# Shaping a nanobody against a bacterial plasmid stabilization protein

The target is a bacterial plasmid stabilization protein, possibly a single domain of it. The binding site is a mostly helical surface bordered by a strand near the N-terminus.

Target sequence: MNIVLHKDFIKAYKKLRSAQREKFKERRNLFLENPFHPILHNHSLQGRFYGYRSINVAGDLRVIYKMISEDTCLFVTIDTHSNLYQ

Starting nanobody: QVQLQESGGGLVQAGGSLKLSCTASGLTPNILALGWFRQIARKKREFVASIRTKTGSINYLDSVKGRFIISRDDAKNTLYLQMNSLKPEDTAVYYCAADDPGGSPGDLETYEYWGQGTQVTVSS

Here is the predicted structure of the unmutated complex.
């Protein structure tokens, strides 16, 4: 599994606090080992996010992503659940 | 506290070799990427080579492919760059960098930690 970062993800990631970035790295590494590990709550999205998936990082922090090939995913953004679903 | 320190730079004739070292301290086990970048005088810093810590996957700048070899020694927390068949165009300050969120090569804006750099000068 390879991860490609959208420019929107990079912008959002740089705004995170150091502890949030470390938690993301823990969950990213878990995602690379098992994308459907239960703690990630990996699930398909509906509505305006149709075709994307969500994984949990910490608290209400989520990564939105999509598969762009069999072995490559695109991380589109990282944000709180409340900001994503306003 | 993360610290990266490069060494092994110097003056060498074209066609020669150098081996750069980067000693790391304070890195967490969660890091995904280690890499080398270089800054040619009056130009932007550019990607040279990277290695993914979990898979060992390696990427090189096309112009150094086959001449440069990135490697690491986990026991010594040291990243290496073996530079062979050096050309005057390789003259630059070489930087060690750590931790890219996706482990993608070439995007210096995503690497969080940087060394101070070591000068490599290749004379014709």
């Amino acid at each position: 599994m390879n991860i490609v970062l959208h420019k929107d993800f990079i912008k959002a990631y740089k705004k995170l606090r150091s502890a949030q970035r470390e938690k993301f790295k823990e969950r990213r590494n878990l995602f690379l080992e098992n994308p459907f590990h239960p703690i990630l709550h990996n699930h398909s999205l509906q509505g305006r996010f149709y075709g994307y998936r969500s994984i949990n990082v910490a608290g209400d922090l989520r990564v939105i992503y999509k598969m762009i090939s069999e072995d490559t995913c695109l991380f589109v953004t990282i944000d709180t659940h409340s900001n994503l679903y306003q | 506290q993360v610290q990266l320190q490069e060494s092994g730079g110097g003056l060498v004739q074209a066609g020669g070799s150098l081996k750069l070292s980067c000693t790391a301290s304070g890195l967490t086990p969660n890091i995904l990427a280690l890499g080398w970048f270089r800054q040619i005088a009056r130009k932007k810093r550019e990607f040279v080579a990277s290695i993914r810590t979990k898979t060992g996957s390696i990427n090189y700048l096309d112009s150094v492919k086959g001449r440069f070899i990135i490697s690491r020694d986990d026991a010594k927390n040291t990243l290496y760059l073996q530079m062979n068949s050096l050309k005057p165009e390789d003259t630059a300050v070489y930087y060690c960098a750590a931790d890219d969120p996706g482990g993608s090569p070439g995007d210096l804006e995503t690497y969080e930690y940087w060394g101070q750099g070591t000068q490599v000068t290749v004379s014709s």

The nanobody's binding loops are CDR1, CDR2 and CDR3, and numbering runs sequentially along each chain rather than by an antibody scheme. None of these binders has been made or tested, and all structures and outcomes are computed. Each candidate carries one mutation in the binder and is compared with the incumbent, the best design so far.

## Along CDR3

What happens with glutamate in place of Asp99?

Prediction: The candidate is a much poorer predicted binder. Asp99 lies against the target's Lys25 and forms a salt bridge with it, whereas the mutant has no reliable pose. Glutamate keeps the charge but is longer, which suggests that fit matters here.

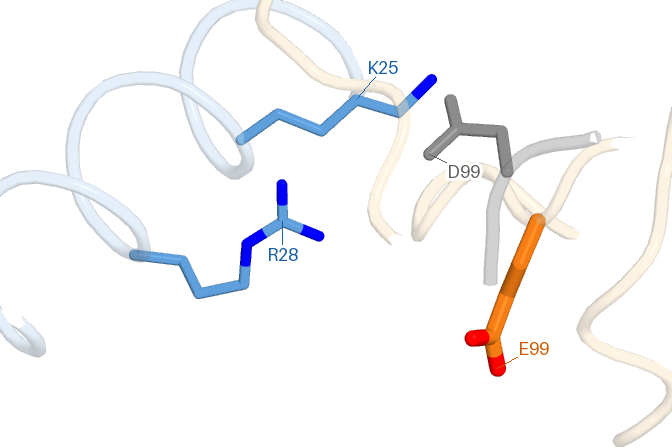
Glutamate (orange) in place of Asp99 (gray), laid onto the incumbent's pose, with the target's Lys25 and Arg28 (blue). Here and below, any dashes link polar atoms that lie close in one sampled model; the text goes by what most predictions agree on, which may be fewer bonds.

How does serine in place of Gly102 fare?

Prediction: Predicted affinity is about the same. Glycine only grazes the target's Ile3 and Leu5. Serine rests against Leu5, and the binder's Thr28 settles against the target's Glu22. There seems to be room for a small side chain, but little reward.

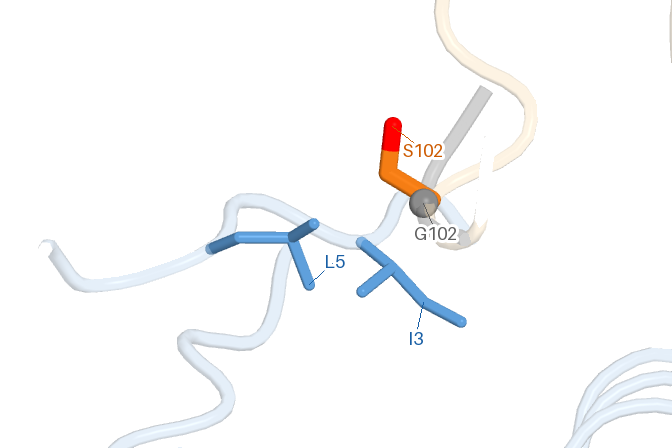
Serine in place of Gly102, with the target's Ile3 and Leu5.

What about glutamine in place of Glu109?

Prediction: The candidate comes out level in the prediction. Glu109 has a backbone hydrogen bond with the target's Lys14, while glutamine makes no lasting contact. Binder Thr28 again packs against target Glu22. The charge at 109 appears dispensable in this design.

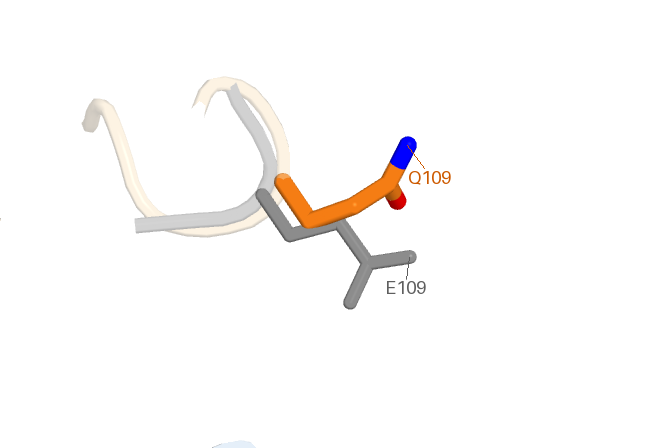
Glutamine in place of Glu109, with the old binder laid onto the new pose and no target residue close enough to draw.

## CDR2 and the rim of the site

What does arginine in place of Lys54, in CDR2, do?

Prediction: Predicted affinity hardly moves. Lysine just brushes the target's Asn29, while arginine reaches the target's Glu33, packing against it and forming a salt bridge. An exposed ion pair may gain little over contact with water.

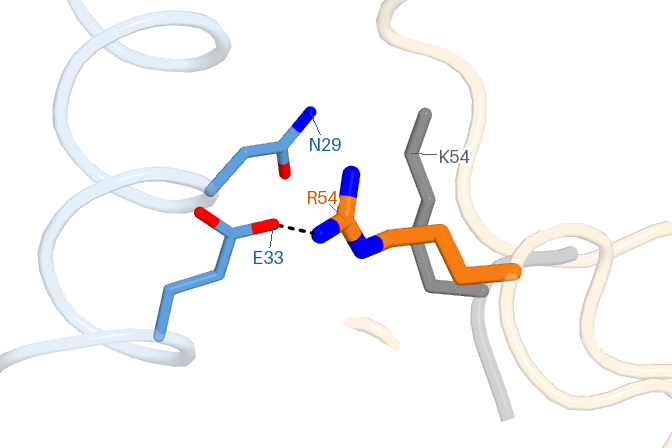
Arginine in place of Lys54, with the target's Asn29 and Glu33.

And arginine in place of Ser104, in CDR3?

Prediction: The two designs are about even in the prediction. Serine's hydrogen bond to the backbone of the target's Ile3 is lost, and arginine only skims Ile3 and Val4. Binder residues Thr28 and Asn30 add contacts with target Glu22, which might offset the loss.

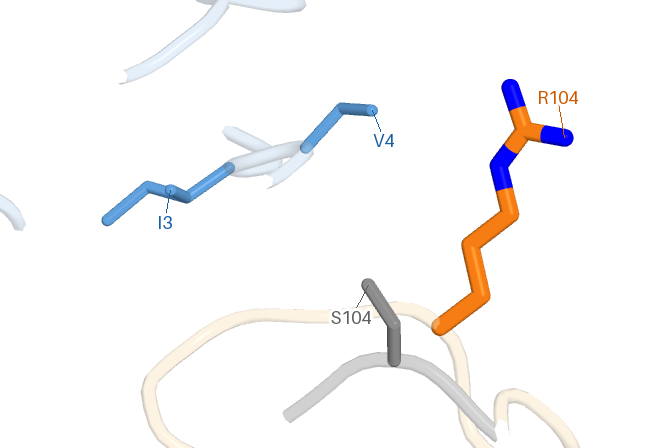
Arginine in place of Ser104, with the target's Ile3 and Val4.

## Around the target's Lys25

What follows from glycine in place of Asp99?

Prediction: Predicted affinity is far lower, and no dependable pose emerges. Glycine cannot supply aspartate's packing or salt bridge with the target's Lys25, and it may loosen CDR3. Together with the glutamate result, this points to a need for a side chain of aspartate's size.

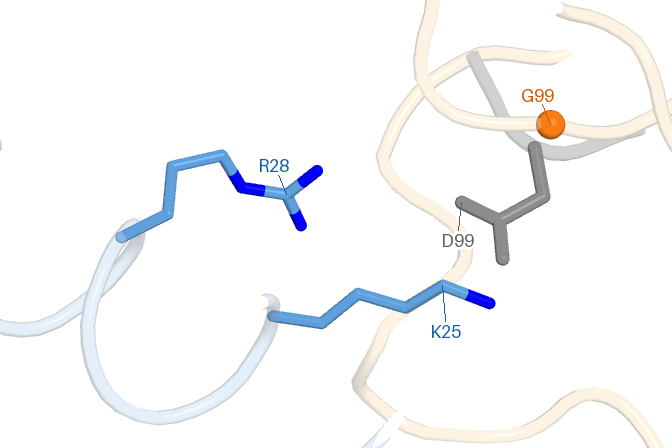
Glycine in place of Asp99, laid onto the incumbent's pose, with the target's Lys25 and Arg28.

How does tryptophan in place of Asn30, in CDR1, compare?

Prediction: It comes out far behind in the prediction. Asn30 nestles against the target's Lys25 and Glu26, with backbone hydrogen bonds involving Arg28 and Asn29. The mutant cannot be placed with confidence, probably because a bulky ring fits this close, polar spot badly.

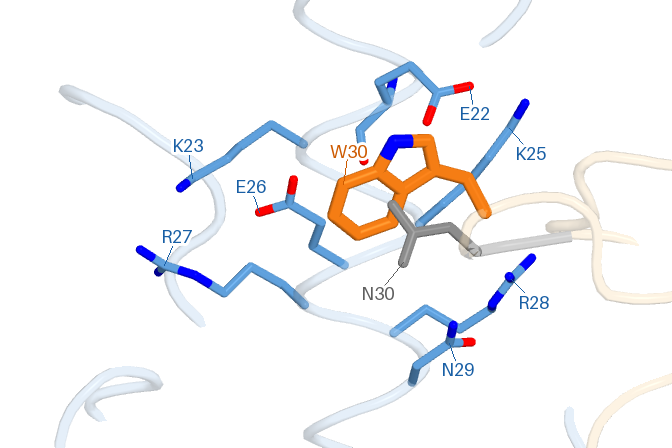
Tryptophan in place of Asn30, laid onto the incumbent's pose, with the target's Glu22 through Asn29.

## The target's N-terminus and the neighbouring helices

What is the effect of methionine in place of Arg52, in CDR2?

Prediction: The candidate is an equally good predicted binder. Arginine makes only glancing contact with the target's Asn2, and methionine has no consistent partner. The positive charge seems to contribute little.

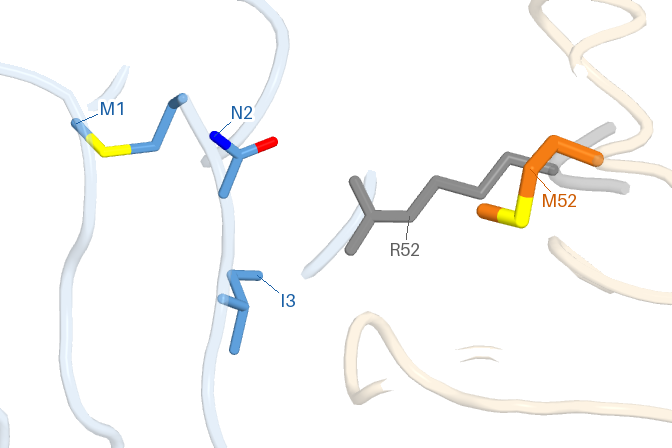
Methionine in place of Arg52, with the target's Met1, Asn2 and Ile3.

What about asparagine in place of Ser104?

Prediction: Predicted affinity stays much as it is. Asparagine merely grazes the target's Ile3, giving up serine's hydrogen bond, while binder Thr28 packs against target Glu22. Since both replacements lose that bond without penalty, it is probably not essential.

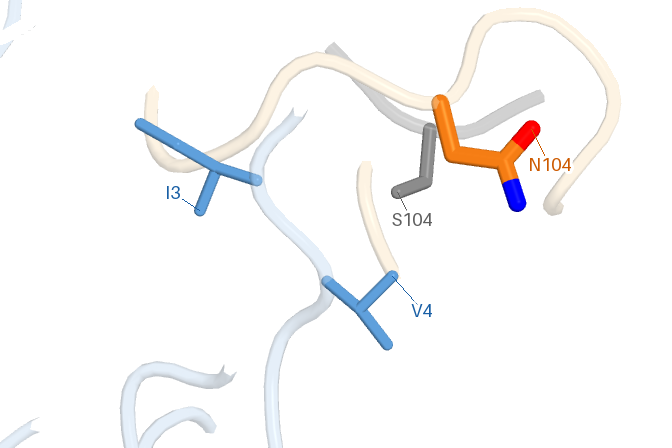
Asparagine in place of Ser104, with the target's Ile3 and Val4.

How does the design respond to tryptophan in place of Gly102?

Prediction: This is a far poorer predicted binder. Glycine sits lightly beside the target's Ile3 and Leu5, but tryptophan leaves the complex without a convincing pose. Given that serine is tolerated, the likely problem is bulk.

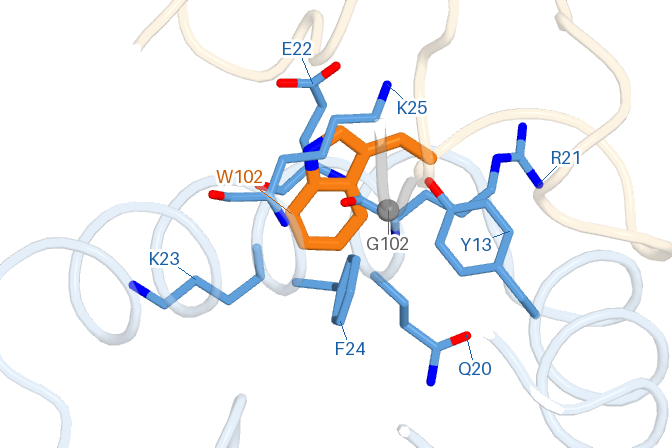
Tryptophan in place of Gly102, laid onto the incumbent's pose, with the target's Tyr13 and Gln20 through Lys25.

What does lysine in place of Arg52 do?

Prediction: The candidate draws level in the prediction. Lysine, like arginine, only brushes the target's Asn2, so this position looks peripheral.

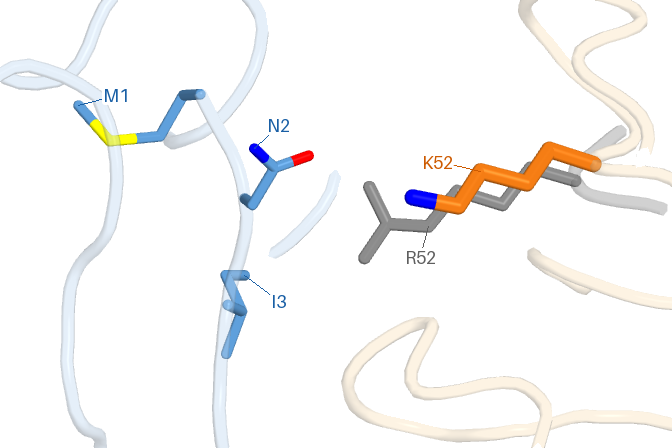
Lysine in place of Arg52, with the target's Met1, Asn2 and Ile3.

And aspartate in place of Asn30?

Prediction: Predicted affinity is lower, though the drop is smaller than with tryptophan. Asparagine's contacts with the target's Lys25, Glu26, Arg28 and Asn29 give way to an uncertain pose. Aspartate keeps the shape but loses a hydrogen-bond donor, and its charge may be repelled by the target's Glu22 and Glu26.

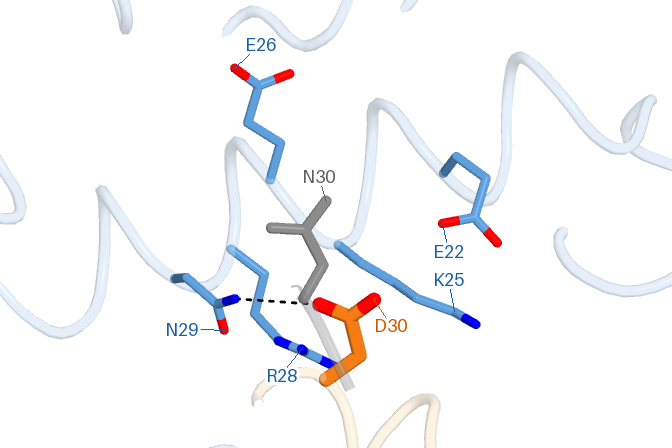
Aspartate in place of Asn30, with the target's Glu22, Lys25, Glu26, Arg28 and Asn29.

## CDR3 against the helical face

What happens with leucine in place of Pro101?

Prediction: The candidate is a better predicted binder and becomes the incumbent. Leucine keeps proline's packing against the target's Leu5 and Tyr13 and the backbone hydrogen bond with Arg28, and it also reaches Phe24. It plausibly fills this hydrophobic patch more fully.

Other contacts shift too. Binder Asp100 now packs against target Lys25 and forms a salt bridge with it. Binder Thr28 loses its hydrogen bond to target Glu22, while binder Asn30 leaves target Glu26 and exchanges its backbone bond with Asn29 for another hydrogen bond to that residue.

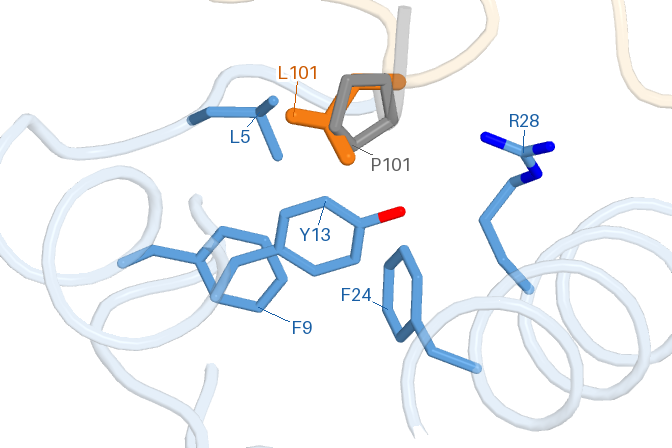
Leucine in place of Pro101, with the target's Leu5, Phe9, Tyr13, Phe24 and Arg28.

With Leu101 carried forward, how does glycine in place of Asp100 fare?

Prediction: It comes out ahead in the prediction and takes over as incumbent. The packing and salt bridge with the target's Lys25 disappear, but the backbone hydrogen bond with Arg28 remains. Binder Glu109 trades its backbone bond with target Lys14 for a salt bridge, and binder residues Asn30 and Glu112 gain hydrogen bonds to target Glu22 and Tyr13, respectively. Glycine's flexibility may let the loop seat better.

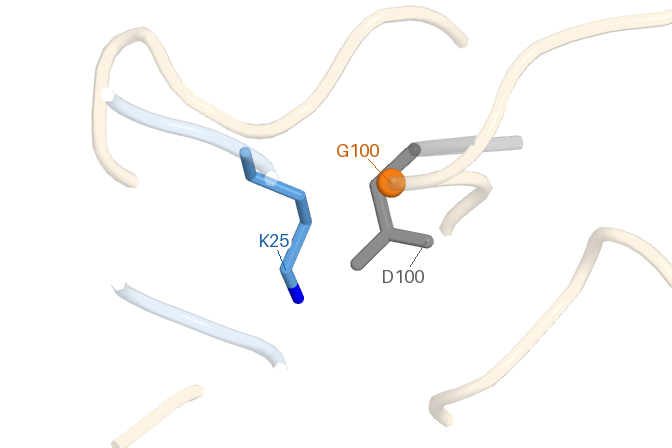
Glycine in place of Asp100, with the target's Lys25.

On this incumbent, what does alanine in place of Glu112 do?

Prediction: Predicted affinity falls sharply. Glu112 packs against and hydrogen-bonds to the target's Tyr13, and forms salt bridges with Arg21 and Lys25. Alanine can offer none of these polar interactions, which probably explains why no reliable pose is found.

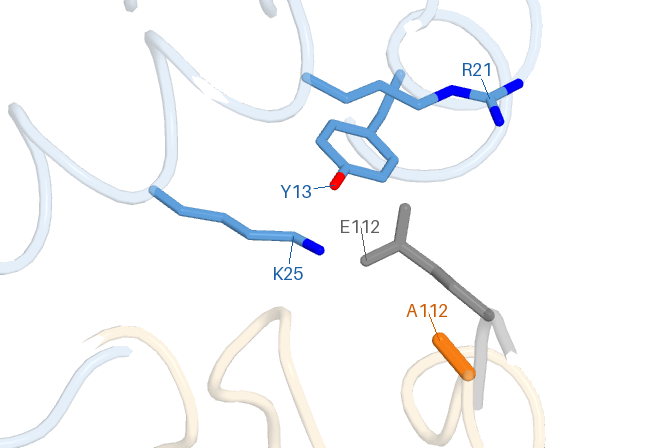
Alanine in place of Glu112, with the target's Tyr13, Arg21 and Lys25.

What about valine in place of Glu112?

Prediction: The candidate finishes far behind in the prediction, also without a trustworthy pose. Extra hydrophobic bulk apparently cannot replace a carboxylate that reaches the target's Tyr13, Arg21 and Lys25.

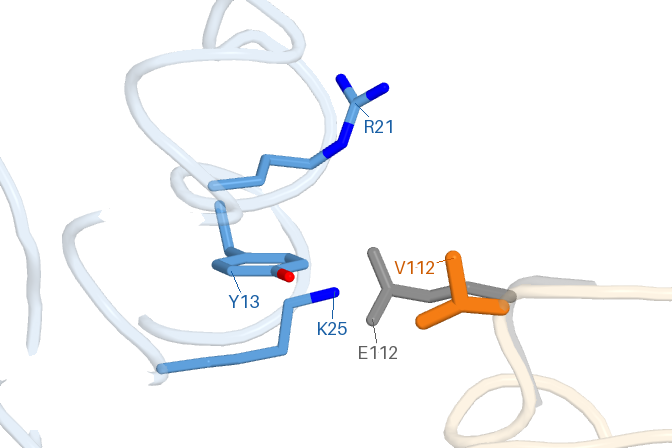
Valine in place of Glu112, laid onto the incumbent's pose, with the target's Tyr13, Arg21 and Lys25.

How does asparagine in place of Asp99 compare?

Prediction: Predicted affinity is higher, and the mutation is kept. In this incumbent Asp99 no longer has a stable target contact, and asparagine has none either. Binder Glu109 gains packing against target Lys14, but the contacts do not clearly explain the improvement. Asparagine preserves aspartate's size, which may suit the loop, although glutamate and glycine were tried only in the starting design.

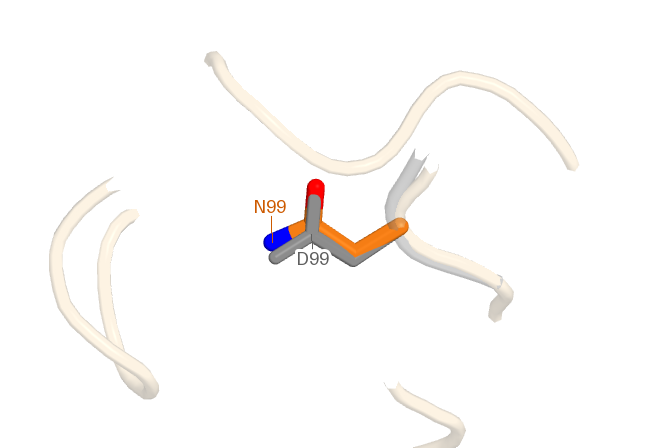
Asparagine in place of Asp99, with no target residue close enough to draw.

## The overall interface

The best design combines Asn99, Gly100 and Leu101. It is a far better predicted binder than the starting nanobody, though its modelled interface is only moderately certain.

Final nanobody: QVQLQESGGGLVQAGGSLKLSCTASGLTPNILALGWFRQIARKKREFVASIRTKTGSINYLDSVKGRFIISRDDAKNTLYLQMNSLKPEDTAVYYCAANGLGGSPGDLETYEYWGQGTQVTVSS

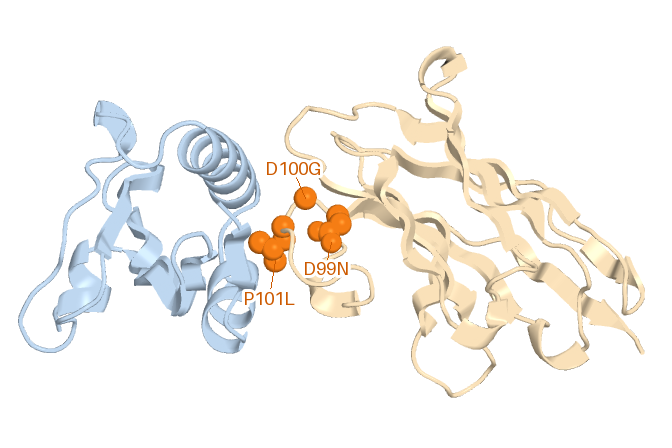
The final complex, with the target in pale blue, the binder in pale orange and the side chains that differ from the start as orange spheres.

The predictions favor a hydrophobic anchor with polar partners around it. Binder Leu101 covers the target's Leu5, Ile10, Tyr13 and Phe24, while it and the flexible Gly100 make backbone hydrogen bonds with target Arg28. Binder position 112 is best left as glutamate, facing target Tyr13, Arg21 and Lys25. Position 30 suits a compact, neutral amide among target Glu22, Lys25, Arg28 and Asn29. Asparagine is favored at 99 once Gly100 and Leu101 are present.

The mutations tried at binder positions 52, 54, 104 and 109 make little predicted difference in the starting design. The predictions argue against large rings at 30 or 102, a negative charge at 30, small hydrophobic residues at 112 and, at least in the starting loop, lengthening or removing the side chain at 99.